# Editing a nanobody against a grass replication protein A domain

The target was the replication protein A 70 kDa DNA-binding subunit B/D first OB fold domain-containing protein from Poaceae.

Target sequence: MTYKKIRQLTTFGQSWNIKVRVIRIWESINFATDELMSLDMILMDEQGDTIRATIWKNLIDSYKPKIIEGSIYALSNFKVQEDARYHPVKNIFKVVFVYNTNVQALDADLVNFKKYYFEFASRDTLLERKNIDKQC

Starting nanobody, numbered sequentially along the chain: QVQLQESGGGLVQPGGSLRLSCTASESISSLLLTGWYRQISGKERELVARIFSSFDKIDYSDSVKGRFTITRDNTKNTVYLQMNSLKRGDTAVYYCNALFEKSNQFQLIWGQGTQVTVSS

The two are predicted to dock like this:
């Protein structure tokens, strides 16, 4: 029931439950092959702390329809890892989705726009992202 | 080197009003959000209000809804917090923050804080 704060996340826990707004979402593409590799986002909690979250390629189809940029979610059953290469935010940790990560919408206005907004935002985000992850 | 400077804090009686200002030292391109947080002595920092530039949303904490209003003046690089009907429980240090994208990174910056004291 009680939410943990982003600042409390560590690599050794598994019973995480966080309340976050998705501030930005984008698709990360392999520069050399143009292959979609992950769906990434910046999450912010009510304390104002931020963390990157990553959904790897094999899970994108399961989670992409559930997540709308700008919306508030309860997230649980995810892994916390150190982000050694790319740090889009100050936090050295990142959230990594796994096959049973739970995503519960908390925003009252989400349900009717979820699919439509996500399809539009993903297409626009891909076209307008300056290939942040192509630097790898 | 964007820096944020808060102003407008002070001493006020219960029921009174104050307007806080937070000014960025330069124009912020690719701004995603600005907001106000507060830290009541002995407690954790908590959200007061924040405004998102990329989607038409404003968050208010339940404790300030209807009494506080956040607004932004892009021409002055300034975000305001209008605080009406102040209560003793609103006594805190108020901090502004901003999240923006620069050089392929998202940067979160905080001001130094301004004290608001509500007492009779």
């Amino acid at each position: 029931m009680t939410y943990k704060k982003i600042r409390q996340l560590t690599t050794f826990g598994q019973s995480w439950n966080i309340k976050v707004r998705v501030i930005r979402i984008w698709e990360s593409i392999n520069f050399a092959t143009d292959e979609l590799m992950s769906l990434d986002m910046i999450l912010m909690d009510e304390q104002g702390d931020t963390i990157r979250a990553t959904i790897w390629k094999n899970l994108i189809d399961s989670y992409k329809p559930k997540i709308i940029e700008g919306s508030i979610y309860a997230l649980s059953n995810f892994k916390v890892q150190e982000d050694a290469r790319y740090h889009p935010v100050k936090n050295i940790f990142k959230v990594v989705f796994v096959y049973n990560t739970n995503v519960q919408a908390l925003d009252a206005d989400l349900v009717n726009f979820k699919k439509y907004y996500f399809e539009f935002a993903s297409r626009d985000t891909l076209l307008e992202r300056k290939n942040i992850d192509k630097q790898c | 080197q964007v820096q944020l400077q808060e102003s407008g804090g002070g001493l006020v009686q219960p029921g009174g009003s104050l307007r806080l200002s937070c000014t960025a030292s330069e124009s912020i391109s690719s701004l995603l959000l600005t907001g106000w947080y507060r830290q009541i002595s002995g407690k954790e920092r908590e959200l007061v209000a924040r405004i998102f530039s990329s989607f038409d949303k404003i968050d208010y904490s339940d404790s300030v809804k209807g009494r506080f209003t956040i607004t932004r003046d892009n021409t002055k690089n300034t975000v305001y917090l209008q605080m009406n009907s102040l209560k003793r429980g609103d006594t805190a240090v108020y901090y502004c923050n901003a999240l923006f994208e620069k050089s392929n990174q998202f940067q979160l910056i905080w001001g130094q804080g301004t004290q608001v004291t509500v007492s009779s």

Every structure and outcome below is a computed prediction, not a laboratory measurement.

## Round 1: Arg50→Phe + Asn104→Thr + Leu108→Met

In the binder's CDR2, Arg50 hydrogen-bonded to the backbone of target Asp45. In CDR3, Asn104 rested on target Ile132, while Leu108 grazed the surface. Scored against the target, the variant showed a large loss in predicted affinity.

It could not be placed reliably. Phenylalanine cannot supply arginine's hydrogen bond, which may have contributed.

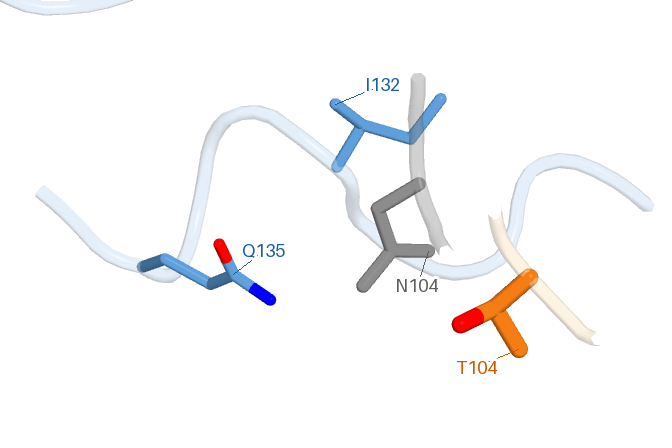
Asn104→Thr overlaid on the earlier pose near target Ile132 and Gln135, with the old side chain gray, the new one orange and target residues blue. Throughout, dashed lines are the polar contacts of just the one model drawn; the text counts only contacts that most of the models share.

## Round 2: Leu33→Trp + Phe55→Val + Glu101→Asp

Leu33 in CDR1 lay against target Ile23 and Met44, Phe55 in CDR2 covered target Arg21 and Gly70, and Glu101 in CDR3 formed a salt bridge with target Arg129. Predicted binding was severely impaired.

No dependable complex emerged. Tryptophan may have crowded the hydrophobic patch while the shorter replacements lost reach.

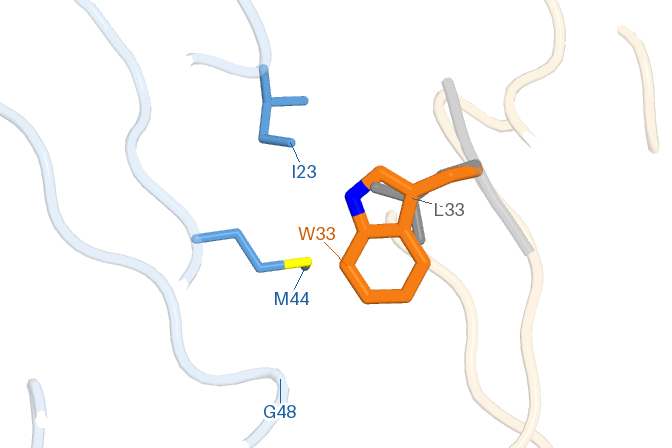
Leu33→Trp overlaid near target Ile23, Met44 and Gly48.

## Round 3: Leu33→Val + Phe52→Asp

Binder Leu33 shared target Ile23 with CDR2's Phe52, which also touched target Arg21. These edits likely made a far looser binder than the running best.

Its position was uncertain. Aspartate could in principle pair with arginine, but probably could not replace a ring's packing.

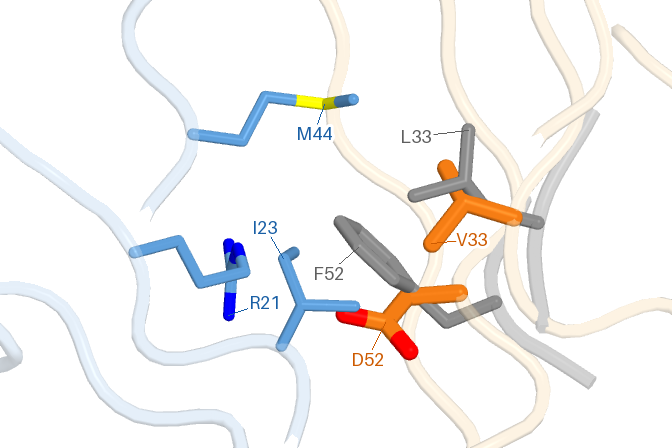
Phe52→Asp + Leu33→Val overlaid near target Arg21, Ile23 and Met44.

## Round 4: Arg50→Leu + Phe52→Lys + Asp59→Ser

These CDR2 residues surrounded target Arg21: Arg50 as a nearby like charge, Phe52 through packing and Asp59 through a salt bridge. Once the edits were made, the modelled interaction was badly undermined.

The new contacts were unresolved. Removing the acid and adding lysine plausibly left the target arginine without a favorable partner.

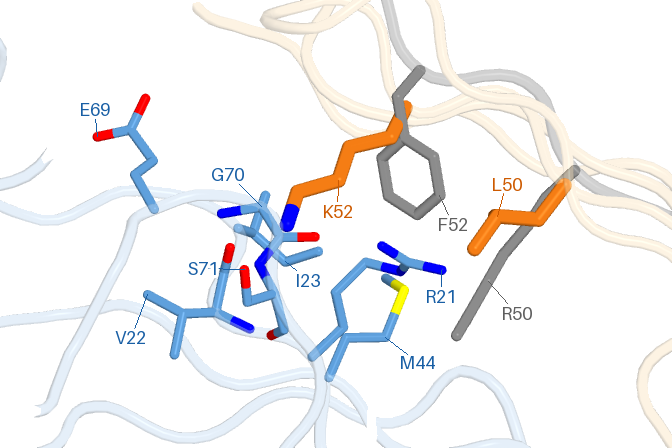
Arg50→Leu + Phe52→Lys overlaid near target Arg21, Ile23 and Met44.

## Round 5: Leu33→Met + Asp59→Leu + Phe106→Ile

Phe106 in CDR3 nestled among target Arg24, Trp26, Ile42 and Pro88. Binder Leu33 met target Ile23 and Met44, and Asp59 paired with target Arg21. The variant suffered a steep loss in computed affinity.

No trustworthy arrangement was found. Losing either the broad ring or the charge pair could have been costly.

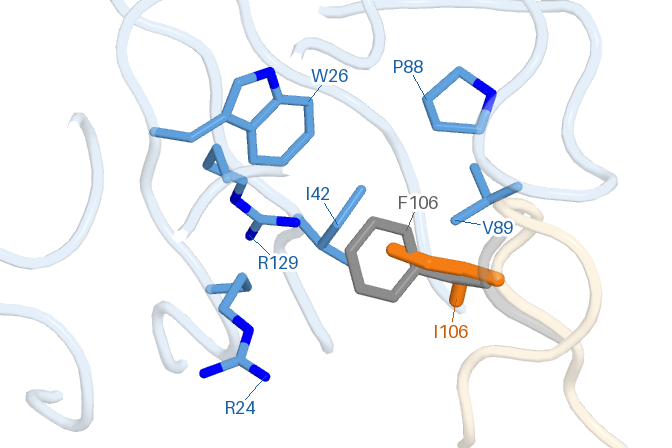
Phe106→Ile overlaid near target Arg24, Trp26, Ile42 and Pro88.

## Round 6: Leu32→Tyr + Arg50→Lys + Ser54→Asn

Leu32 in CDR1 leaned on target Arg24, which CDR2's Ser54 only brushed. Binder Arg50 bonded to the backbone of target Asp45. Binding was predicted to be greatly impaired.

The geometry was unclear. Lysine keeps arginine's charge but lacks its flat hydrogen-bonding group, a possible liability here.

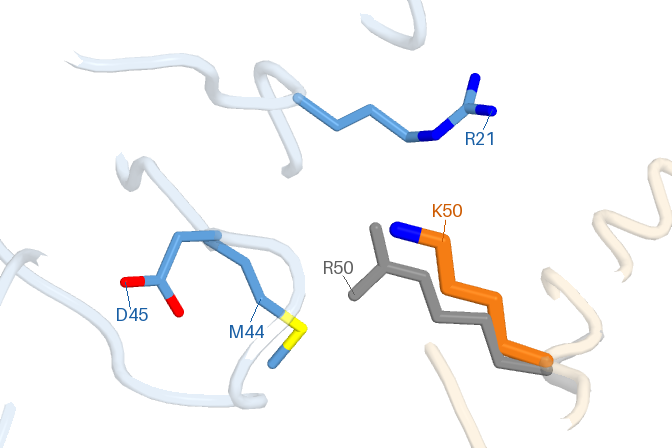
Arg50→Lys overlaid near target Arg21, Met44 and Asp45.

## Round 7: Phe52→Leu + Leu108→Val

Binder Phe52 covered target Arg21 and Ile23, while Leu108 skimmed target Met44, Gly48 and Thr50. The pair was expected to make a much looser binder.

No reliable contacts could be read. Both replacements were hydrophobic, suggesting that size or shape mattered at one or both sites.

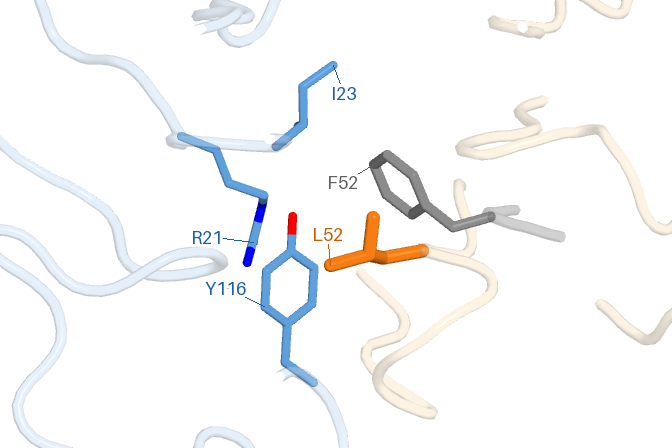
Phe52→Leu near target Arg21, Ile23 and Tyr116.

## Round 8: Leu32→Met + Lys57→Ser + Phe106→Pro

Binder Leu32 and Phe106 both touched target Arg24, and Phe106 shared a backbone hydrogen bond with target Pro88. Lys57 in CDR2 made only glancing contact. With these edits, the predicted interaction was deeply undermined.

The variant found no convincing placement. Proline removes both the aromatic ring and the backbone NH, so packing and hydrogen bonding may both have suffered.

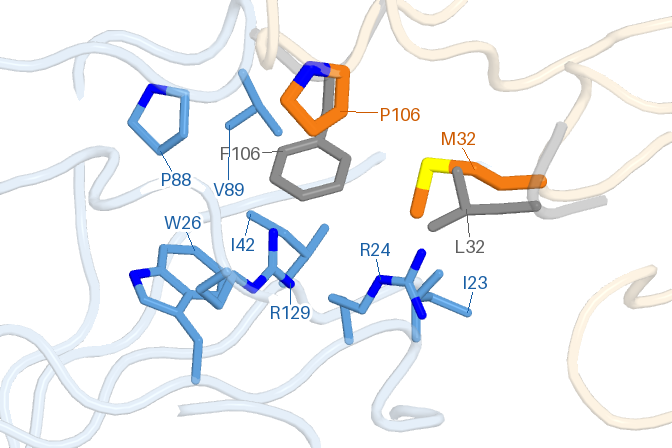
Phe106→Pro + Leu32→Met overlaid near target Arg24, Trp26 and Pro88.

## Round 9: Leu32→Phe + Phe52→Ile + Ser54→Asn

Binder Leu32 and, faintly, Ser54 met target Arg24, while Phe52 lay on target Arg21 and Ile23. Predicted affinity fell sharply, leaving the starting design as the running best.

The binding mode was undefined. As in round 7, an aliphatic side chain may have substituted poorly for the ring at 52.

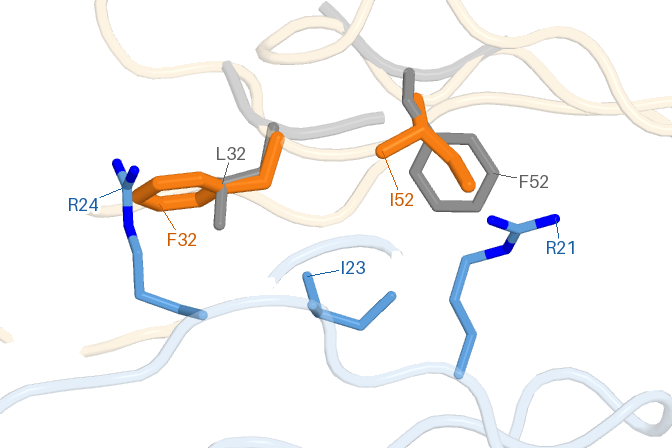
Phe52→Ile + Leu32→Phe overlaid near target Arg21, Ile23 and Arg24.

## Round 10: Ser54→Arg + Asp56→Pro + Gln105→Glu

In CDR2, Ser54 brushed target Arg24 and Asp56 had no consistent partner. Gln105 in CDR3 grazed target His87 and Pro88. Predicted binding improved, and all three edits were carried forward.

Arg54 formed a salt bridge with target Glu69 and lay against target Arg24 despite their like charges. Glu105 packed against and hydrogen-bonded to target His87. Pro56 made no steady contact but may have stiffened the loop. Turning marginal contacts into polar pairings probably helped, though no edit was tested alone.

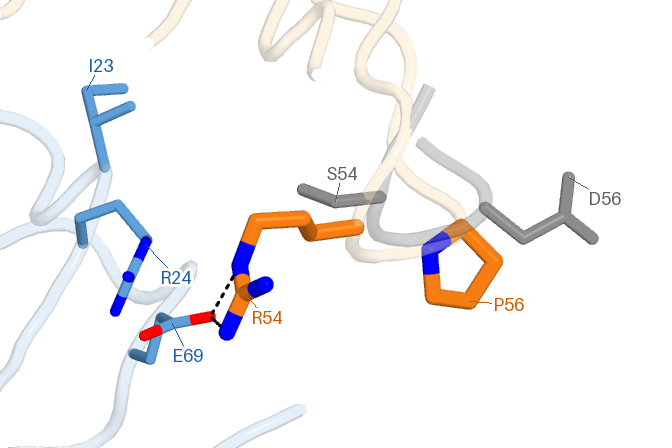
Ser54→Arg + Asp56→Pro near target Ile23, Arg24 and Glu69.

## Round 11: Asp59→Tyr + Glu101→Gln + Glu105→Tyr

Binder Asp59 paired with target Arg21, Glu101 now with target Arg24, and Glu105 with target His87. The edits likely made a far looser binder than the running best.

The complex could not be modelled with confidence. Stripping these acids plausibly spoiled the match to a basic surface.

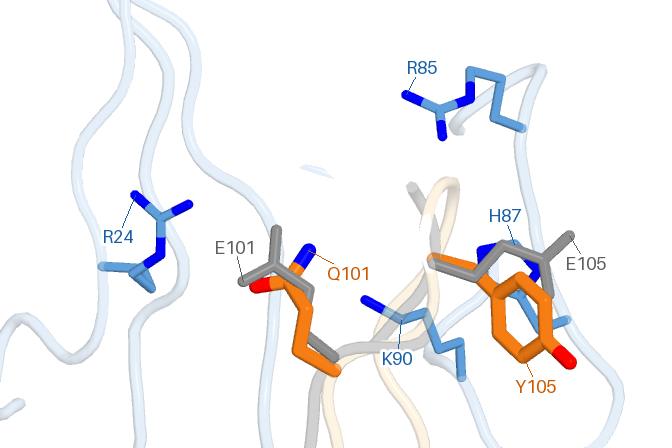
Glu105→Tyr + Glu101→Gln overlaid near target Arg24 and His87.

## Round 12: Arg54→Ser + Lys57→Ala

Binder Arg54 bridged to target Glu69, while Lys57 now paired with target Asp107 and touched target Leu110. Once both were replaced, the predicted interaction was undermined.

Ser54 had no steady partner, Ala57 scarcely reached the target, and framework Trp110 lost contact with target Gly48. The missing salt bridges were a likely cause, though this round could not separate them.

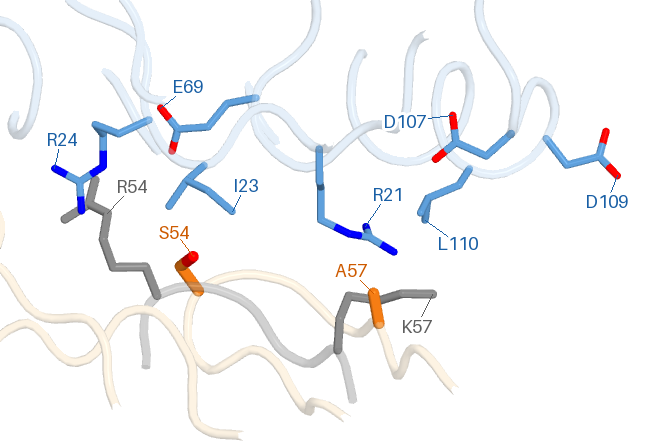
Arg54→Ser + Lys57→Ala near target Arg24, Glu69, Asp107 and Leu110.

## Round 13: Leu33→Arg + Phe52→Tyr + Glu101→Tyr

Binder Leu33 and Phe52 both rested on target Ile23, and Glu101 paired with target Arg24. The variant showed a large loss in predicted affinity.

Its orientation was uncertain. Putting a charge on the hydrophobic patch and removing an acid may have outweighed any effect of the conservative edit at 52.

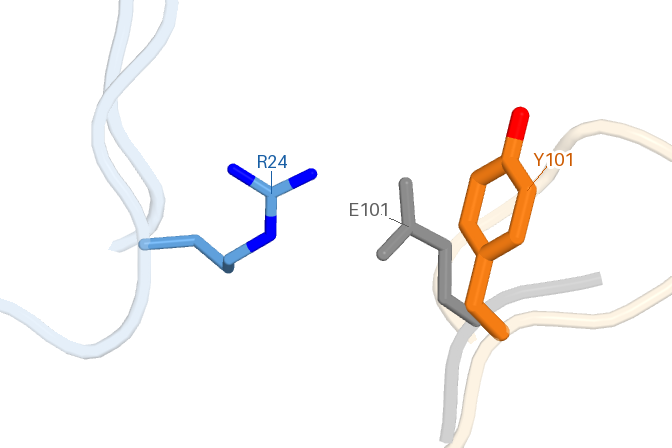
Glu101→Tyr overlaid near target Arg24.

## Round 14: Phe100→Ala + Asn104→Tyr + Leu108→Gln

In the running best's CDR3, Phe100 and Asn104 lacked steady contacts, and Leu108 skimmed target Met44, Gly48 and Thr50. Modelled binding improved, and this variant became the running best.

Tyr104 lay against target Trp26, with a backbone hydrogen bond to target Tyr86. Gln108 bonded to the backbone of target Gly48, while Ala100 stayed unengaged. Elsewhere, Glu101 gained packing on target Arg24, though framework Glu44 stopped packing on target Lys5 and framework Leu47 lost target Glu46. The added CDR3 contacts probably outweighed those losses.

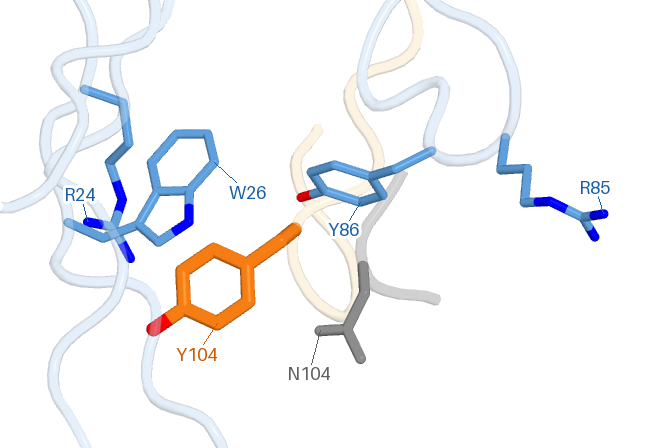
Asn104→Tyr near target Arg24, Trp26 and Tyr86.

## Round 15: Phe52→Val + Tyr104→Gln + Gln108→His

Binder Phe52 covered target Arg21 and Ile23, Tyr104 met target Trp26, and Gln108 bonded to target Gly48. The edits were predicted to make a much looser binder.

No clear placement emerged. Removing both aromatic rings plausibly weakened packing in CDR2 and CDR3 together.

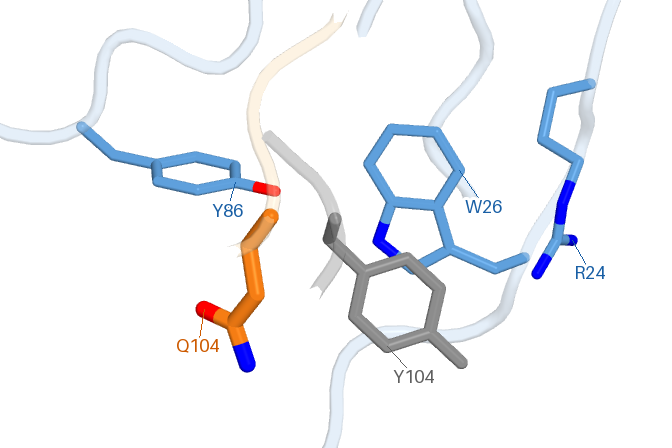
Tyr104→Gln overlaid near target Arg24, Trp26 and Tyr86.

## Round 16: Arg54→Lys + Glu105→Phe + Phe106→Val

Binder Arg54 paired with target Glu69, Glu105 now only brushed target Pro88, and Phe106 sat among target Arg24, Trp26, Ile42, Pro88 and Val89. After these edits, the computed interaction was severely undermined.

The contacts were again unresolved. Valine was probably too small for the site at 106, although the other edits may have contributed.

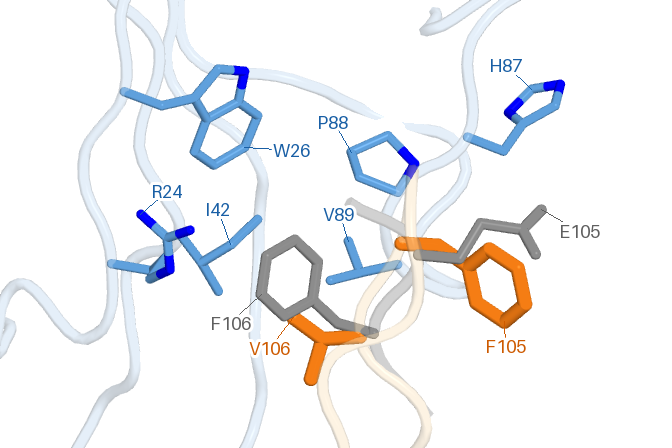
Phe106→Val + Glu105→Phe overlaid near target Trp26, Ile42, His87 and Pro88.

## Round 17: Phe52→Tyr + Lys57→Ala

Binder Phe52 lay on target Arg21 and Ile23, and Lys57 now rested against target Phe113. The variant showed a gain in predicted affinity, and both edits were kept.

Tyr52 preserved the ring's contacts, while Ala57 only grazed target Arg21. Binder Arg50 no longer sat close to that arginine, perhaps easing repulsion, but framework Glu44 lost its salt bridge to target Lys5. The contacts did not clearly explain the gain.

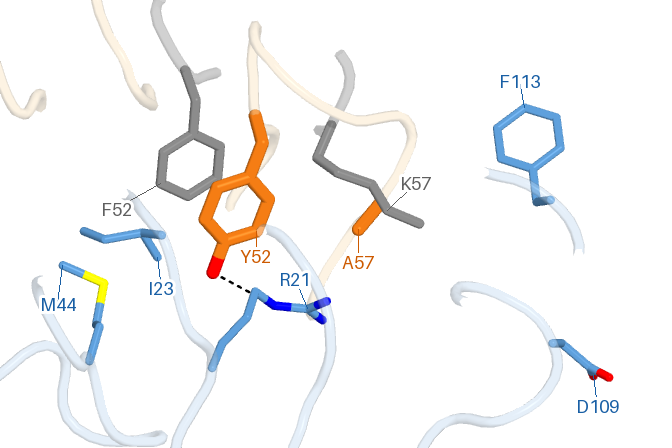
Phe52→Tyr + Lys57→Ala near target Arg21, Ile23 and Phe113.

## Round 18: Arg54→Ser + Tyr104→His

Binder Arg54 engaged target Glu69 and Arg24, while Tyr104 touched target Trp26, Tyr86 and Asn131. Predicted binding was impaired, so the running best stood.

Ser54 hardly reached target Glu69. His104 kept the contacts with target Trp26 and Tyr86 but lost Asn131. Together with round 12, this suggested that arginine's salt bridge mattered, though neither round isolated it.

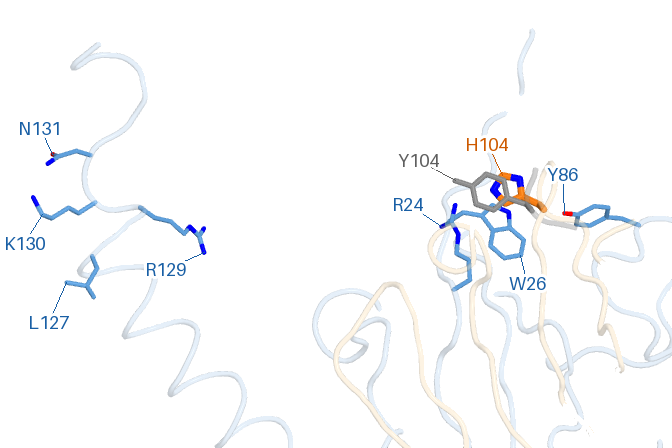
Tyr104→His near target Trp26, Tyr86 and Asn131.

## The final design and what the target wants

The best design came from round 17 and was predicted to bind far better than the start. It carried Phe52→Tyr + Ser54→Arg + Asp56→Pro + Lys57→Ala + Phe100→Ala + Asn104→Tyr + Gln105→Glu + Leu108→Gln.

Final sequence: QVQLQESGGGLVQPGGSLRLSCTASESISSLLLTGWYRQISGKERELVARIYSRFPAIDYSDSVKGRFTITRDNTKNTVYLQMNSLKRGDTAVYYCNALAEKSYEFQQIWGQGTQVTVSS

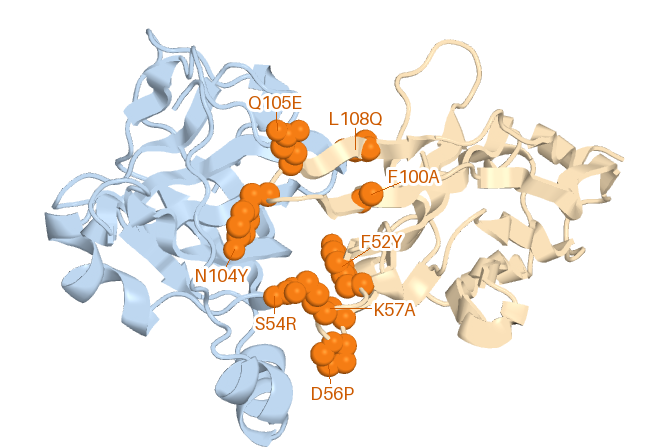
The final complex, with the target pale blue, the binder pale orange and side chains that differ from the start as orange spheres.

Because edits always came in groups, preferences at single positions remain inferences. The predictions favored aromatic binder residues at 52 and 55 over target Arg21 and Ile23, with Leu33 against target Met44. In CDR3, they favored Tyr104 and Phe106 around target Trp26.

Around that packing, they favored binder acids at 59 and 101 facing target Arg21 and Arg24, arginine at 54 reaching target Glu69, and Arg50 bonding to the backbone of target Asp45. They disfavored variants that removed the rings at 52 or 106, stripped those acids, shortened Arg54, or replaced Leu33 or Arg50.